Student: The target is a DUF6482 family protein from an unclassified Pseudomonas.

Target sequence: MNKQELFHLAEQGSVDELNLLSLESGIYLLEIRTASHTSMLRNDQDKVMHLRSVEQARLLLEGLPPTPFFLVHASPYNEMCGLDDALQQPLRIPVSLEAWR

Starting minibinder sequence: HPSEEEEILARRLIRIGKYIIRRAKENGEDFKEVLKDLKEIVEDLVDDERAERIIKEIIEFIEEIQQ

In silico complex, binder last:
């Protein structure tokens, strides 16, 4: 979905979660989760939008109604600690969508 | 642009892709739309060889959890 569609759904209270997926080196994607489906935020050319930072995401989403917002990081932490856990558990951390400071 | 950095990115894409698919299953979603998004993301971020490997792993994961 694009930004305009996201804002309309959020105004209706239909957006359950926003998940900012951190992939590496300033590459972020925004996943939008509703009760019925999961979508990626897309630009006006219908391409998945690449964001460079959490702050860029906050600026992009300025004025959005309060919506649960998470940073999702595919950390190799289990590999670093030598754990033989095959779990596909990205770290998922609540973050402020606005200047909660 | 070290090939090690792209290999780390490939592992993260597999992990994130499997996470998204698992949550889609839990929510009763159609994997077709999610897989379309994942293919676009992967093809945009890594070379063709890594992209094919990542997508193959995600498709195998889908088949595994549907059995």
């Amino acid at each position: 979905m694009n930004k305009q569609e996201l804002f309309h759904l959020a105004e209706q209270g239909s957006v359950d979660e926003l998940n900012l997926l951190s992939l590496e080196s300033g590459i972020y994607l925004l996943e939008i989760r509703t009760a019925s489906h999961t979508s990626m935020l897309r630009n006006d050319q219908d391409k998945v939008m690449h964001l460079r930072s959490v702050e860029q995401a906050r600026l992009l989403l300025e004025g959005l109604p309060p919506t649960p917002f998470f940073l999702v990081h595919a950390s190799p932490y289990n590999e670093m600690c030598g754990l033989d856990d095959a779990l596909q558990q990205p770290l998922r951390i609540p973050v402020s969508l606005e200047a909660w400071r | 642009h070290p090939s090690e950095e792209e290999e780390i990115l490939a592992r993260r894409l597999i992990r994130i892709g499997k996470y998204i698919i698992r949550r889609a299953k839990e929510n009763g979603e159609d994997f077709k739309e999610v897989l379309k998004d994942l293919k676009e993301i992967v093809e945009d971020l890594v070379d063709d060889e890594r992209a094919e490997r990542i997508i193959k792993e995600i498709i195998e994961f889908i088949e595994e959890i549907q059995q």

Tutor: Every structure and every effect on binding here comes from computation, not experiment.

Student: Consider E40L in the binder's second helix. E40 forms a salt bridge with target R42, packs against target V48 and hydrogen-bonds to its backbone. Does the mutation raise, lower or preserve binding?

Tutor: It lowers predicted binding. Leucine only grazes those residues and can make neither polar bond, which probably explains the loss. The starting design remains our template, the best design so far.

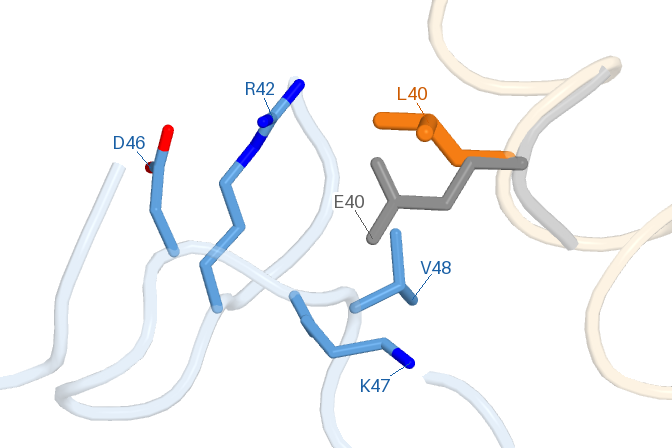
E40L near target R42 and V48, with the old side chain gray, the new one orange and target residues blue. Dashes in these pictures mark polar contacts in a single prediction; only those that persist from model to model count as bonds in the text.

Student: Suppose we introduce L45N, where the second-helix leucine rests against target I27 and H50. What happens?

Tutor: Little change is predicted. Asparagine hydrogen-bonds to H50, and binder D44 gains a salt bridge with target K47, perhaps offsetting the lost packing. The template keeps leucine.

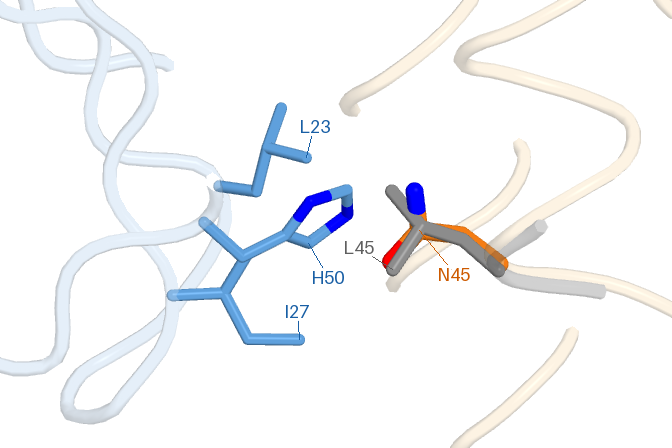
L45N with target I27 and H50.

Student: Binder I41, in the same helix, packs against target L29, M40 and V48. Is I41Q likely to hurt?

Tutor: Yes, predicted binding falls sharply. Glutamine still touches L29 and V48 and hydrogen-bonds to H50, but loses M40, while binder E40 lets go of V48. A polar amide seems a poor fit for this hydrophobic patch.

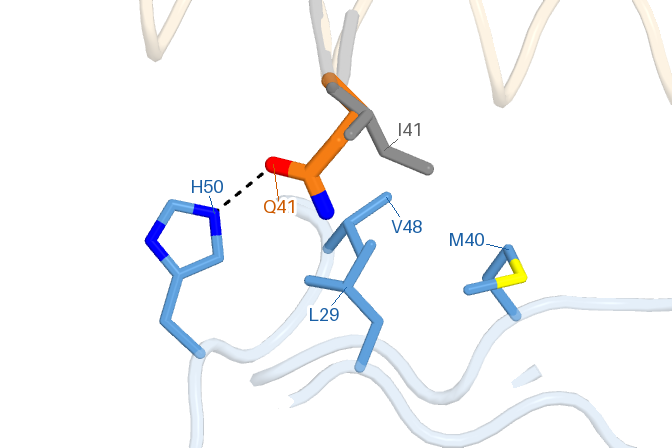
I41Q with target L29, M40, V48 and H50.

Student: Binder D44 lies against target H50. Does D44P do anything to binding?

Tutor: Yes, it weakens it in the model. Proline still touches H50, but binder E40 loses its hold on target V48. Lacking a backbone NH, proline may distort the second helix.

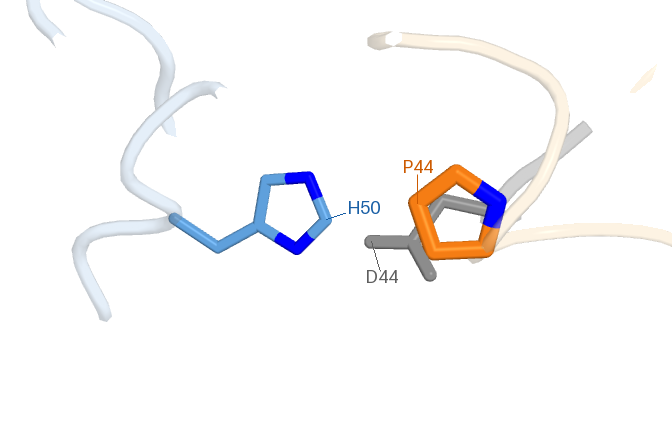
D44P beside target H50.

Student: In the binder's first helix, R12 touches target L23 and A74 and hydrogen-bonds to the L23 backbone. Is R12L enhancing, neutral or detrimental?

Tutor: Neutral, by prediction. Leucine gives up the hydrogen bond but packs against target E24 and A74, so that bond appears dispensable. The template is unchanged.

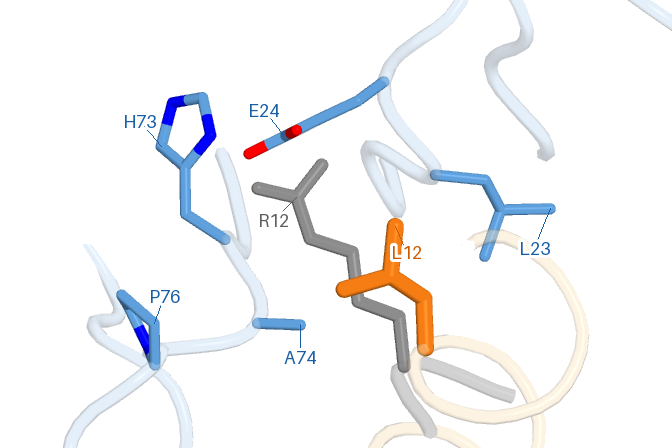
R12L with target L23, E24 and A74.

Student: Consider E29A in the binder's loop. E29 lies along target S36, H37 and T38, hydrogen-bonding to T38's side chain and backbone. Does binding rise, fall or hold?

Tutor: It is predicted to hold. Alanine touches only H37, suggesting that the glutamate's bonds add little, perhaps because water competes for them.

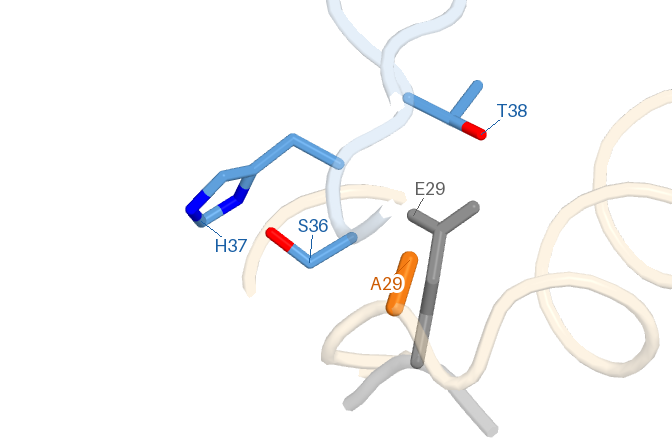
E29A with target S36, H37 and T38.

Student: Suppose we make I20N in the first helix, where isoleucine just brushes target L21 and E31. What follows?

Tutor: Binding is expected to weaken. Asparagine brushes the same residues, so the contacts don't explain it. Possibly isoleucine supports the binder's fold, and asparagine is a poor helix former.

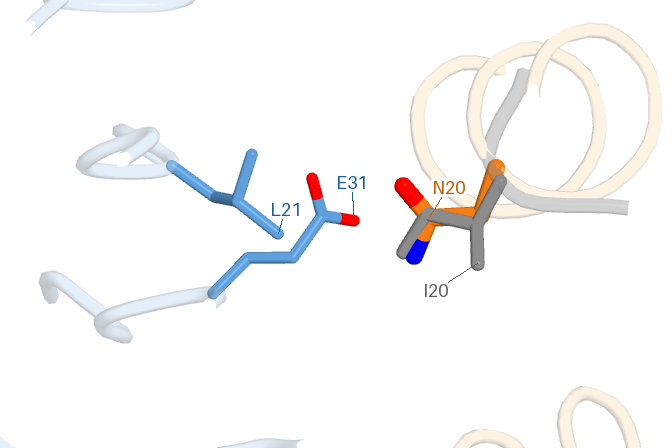
I20N near target L21 and E31.

Student: Binder E5, early in the first helix, has no lasting contact with the target. Would E5R hurt?

Tutor: No, it is predicted to help. Arginine forms a salt bridge with target E24, and placing a positive charge rather than a negative one near that acid is the likely benefit. This variant becomes the template.

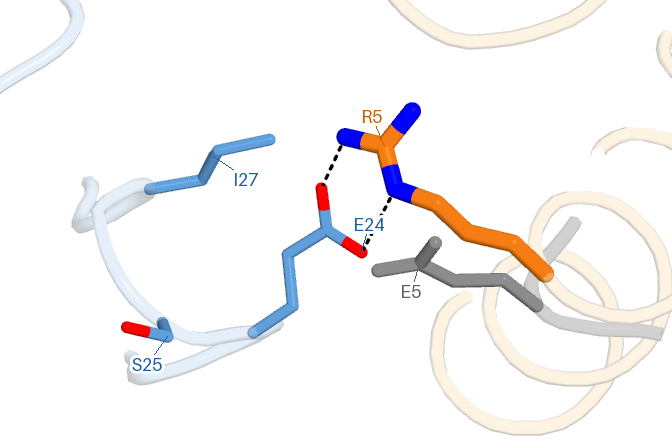
E5R with target E24, S25 and I27.

Student: Does I41L do anything at all, given that binder I41 contacts target L29, M40 and V48?

Tutor: Yes, it greatly weakens predicted binding. Leucine keeps only L29, and binder E40 again loses V48. Since leucine is also hydrophobic, the patch seems to need isoleucine's shape, with its branch close to the backbone.

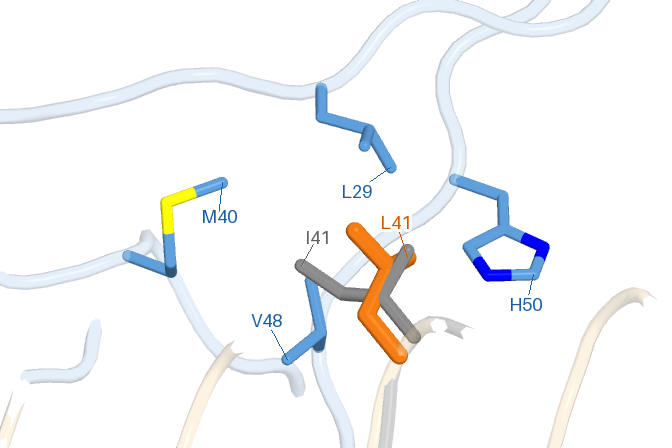
I41L with target L29, M40 and V48.

Student: First-helix R23 forms a salt bridge with target E17 and packs on target R33, though it sits near the like charges of R33 and R92. How would you classify R23W?

Tutor: Detrimental, in the model. Tryptophan still lies against R33, but the salt bridge is gone. That pairing probably outweighs any repulsion the arginine suffers.

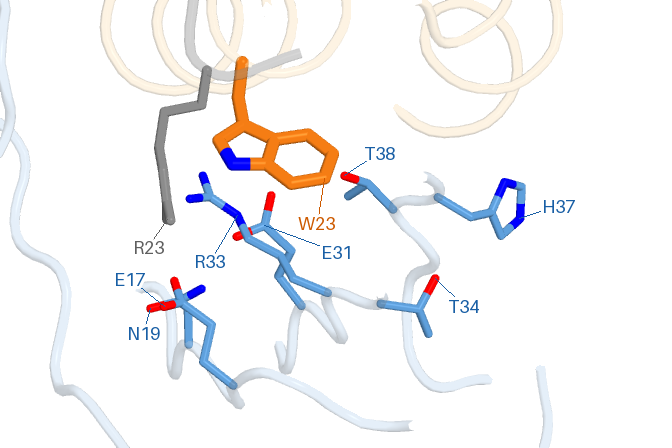
R23W with target E17 and R33.

Student: Consider R22H next door, where the binder's arginine only skims target Q88. Does it raise, lower or preserve binding?

Tutor: It preserves predicted binding. Histidine makes no persistent contact, and there was apparently little to lose. The template keeps arginine.

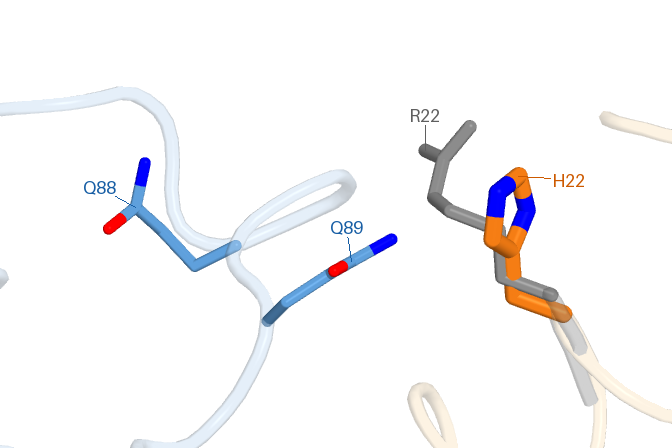
R22H near target Q88 and Q89.

Student: In the current template, binder D44 hardly reaches target H50. Suppose we introduce D44N?

Tutor: Little change is expected. Asparagine has no stable contact with the target, so the charge seems unimportant. That fits the idea that proline's trouble here lies in the backbone.

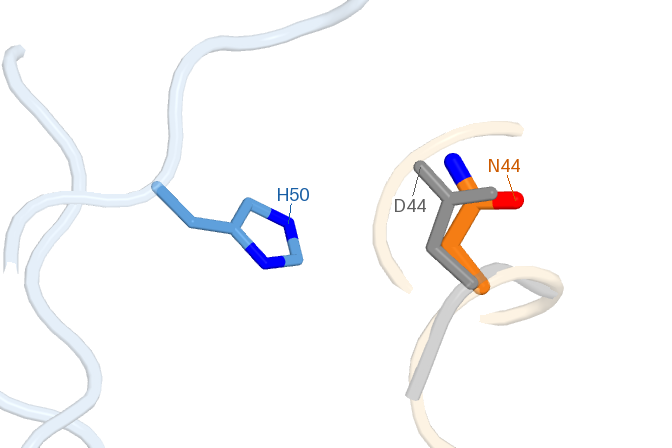
D44N near target H50.

Student: Binder Y19, in the first helix, packs against target V72, P90 and R92. Is Y19W likely to damage the interaction?

Tutor: No, predicted binding improves. Tryptophan keeps all three contacts and also reaches target N19, so the larger ring probably covers this surface more fully. The template now carries both E5R and Y19W.

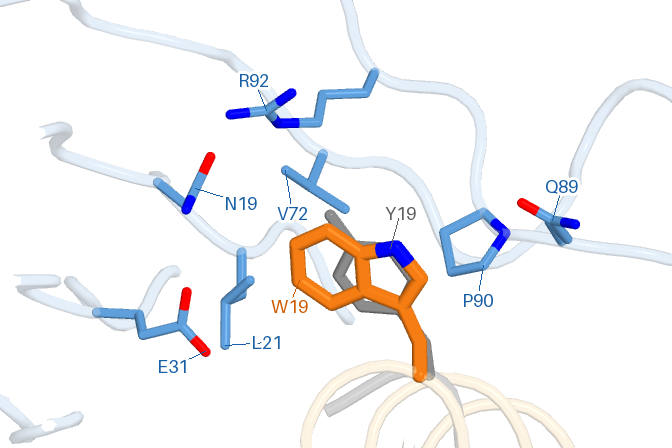
Y19W with target N19, V72, P90 and R92.

Student: At the end of the first helix, binder N27 lightly touches target R33 and A35. Does N27R do anything?

Tutor: Not really, it is computed to be neutral. Arginine gains a salt bridge with target D16 and a hydrogen bond to the target's T34 backbone. It also presses against the positive R33, and binder E29 loses packing on target T38, so the effects may cancel.

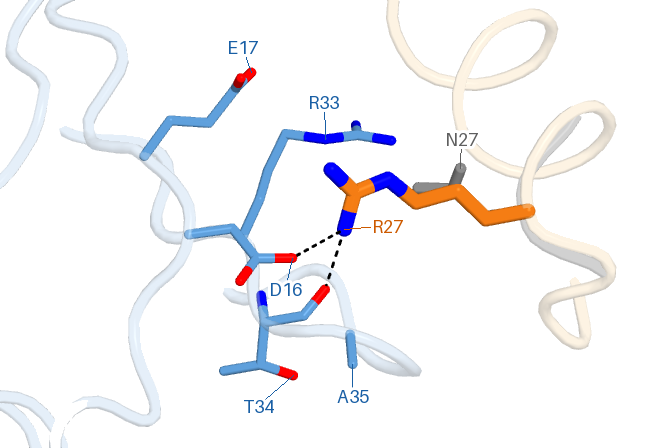
N27R with target D16, R33, T34 and A35.

Student: Classify E29I, replacing the loop glutamate that lines target S36, H37 and T38 and hydrogen-bonds to T38.

Tutor: Predicted neutral. Isoleucine loses those hydrogen bonds but packs against all three residues and target R33, while binder D30 gains a backbone hydrogen bond with S36. With alanine also tolerated, this position looks permissive. E29 stays.

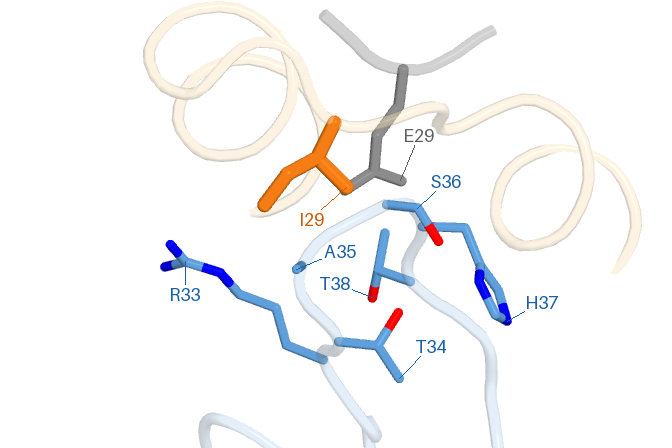
E29I with target R33, S36, H37 and T38.

Student: Consider R15I in the first helix, where arginine now rests on target Q88 and P90. Does binding go up, go down or stay put?

Tutor: It stays put in the model. Isoleucine touches target A74 and Q88, while binder I16 loses contact with target L23 and P90. The charge seems unnecessary here, but the new packing brings no net gain.

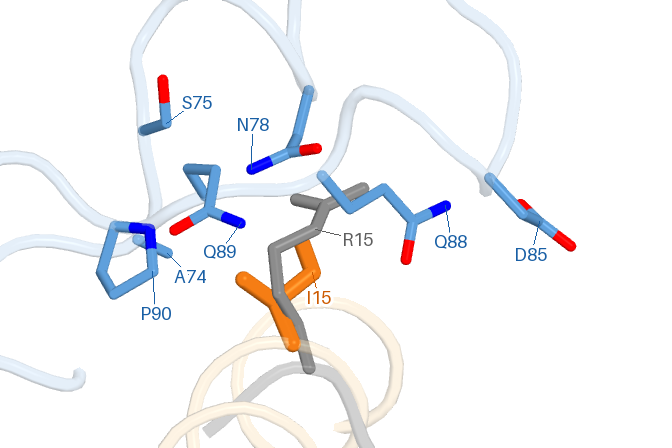
R15I with target A74, Q88 and P90.

Student: Binder R12 now has a salt bridge with target E79, besides touching target A74 and bonding to the target's L23 backbone. What would happen with R12N?

Tutor: Very little, by prediction. Asparagine keeps the hydrogen bond and the A74 contact without the salt bridge. Together with the leucine variant, this suggests arginine is not essential, though the template retains it.

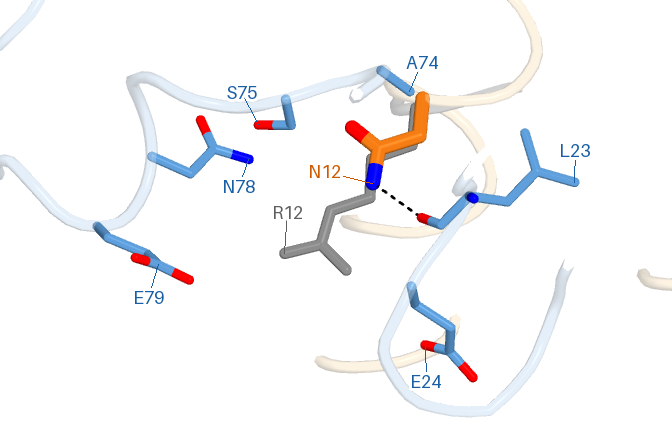
R12N with target L23, A74 and E79.

Student: Binder W19 covers target N19, V72, P90 and R92. Would W19P hurt?

Tutor: Yes, predicted binding drops steeply. Proline touches only P90, which binder R15 and I16 both stop contacting. Losing the large ring and disturbing the helix probably both contribute.

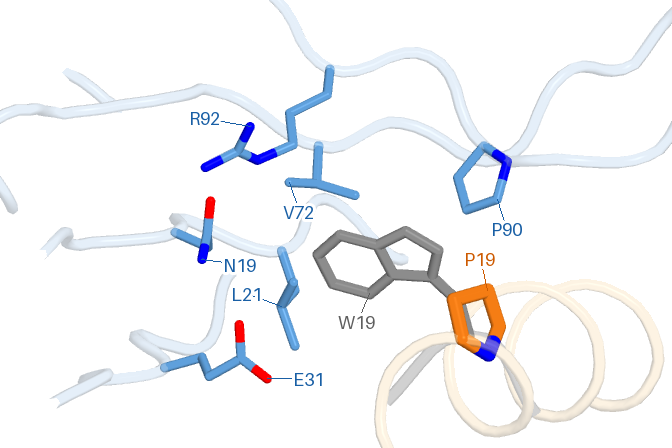
W19P with target N19, V72, P90 and R92.

Student: Which design is best overall?

Tutor: The one combining E5R and Y19W, which has a confidently modelled interface and is predicted to bind far better than the starting design.

Final sequence: HPSEREEILARRLIRIGKWIIRRAKENGEDFKEVLKDLKEIVEDLVDDERAERIIKEIIEFIEEIQQ

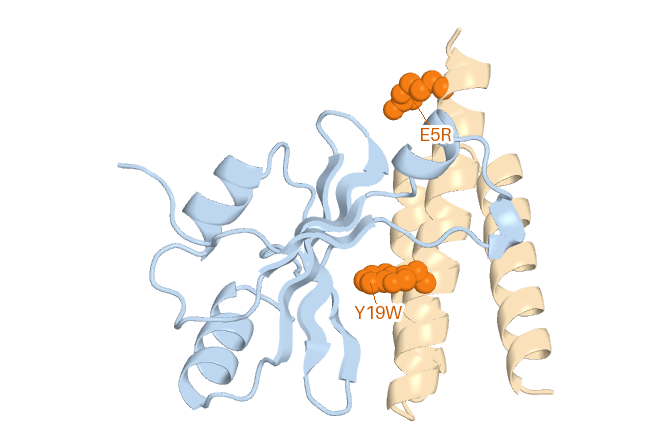
The final complex, with the target pale blue, the binder pale orange and the side chains changed by E5R and Y19W as orange spheres.

Student: What does this target want from a binder?

Tutor: The predictions favor a well-fitted side chain on each helix. Binder position 19 wants a large aromatic over target V72, P90 and R92, with tryptophan ahead of tyrosine. Position 41 wants isoleucine against target L29, M40 and V48. Binder L9, L13 and I16 also pack around target L23, though no variant tests them.

The predictions also favor complementary charges: binder R5 with target E24, binder R23 with target E17, and binder E40 with target R42. Binder positions 12, 15, 22, 27, 29 and 45 tolerate the substitutions tried, so extra contacts do not guarantee a gain.

The changes they disfavor are proline at helical positions 19 and 44, asparagine at 20, hydrophobic replacements for the charges at 23 and 40, and glutamine or even leucine at 41.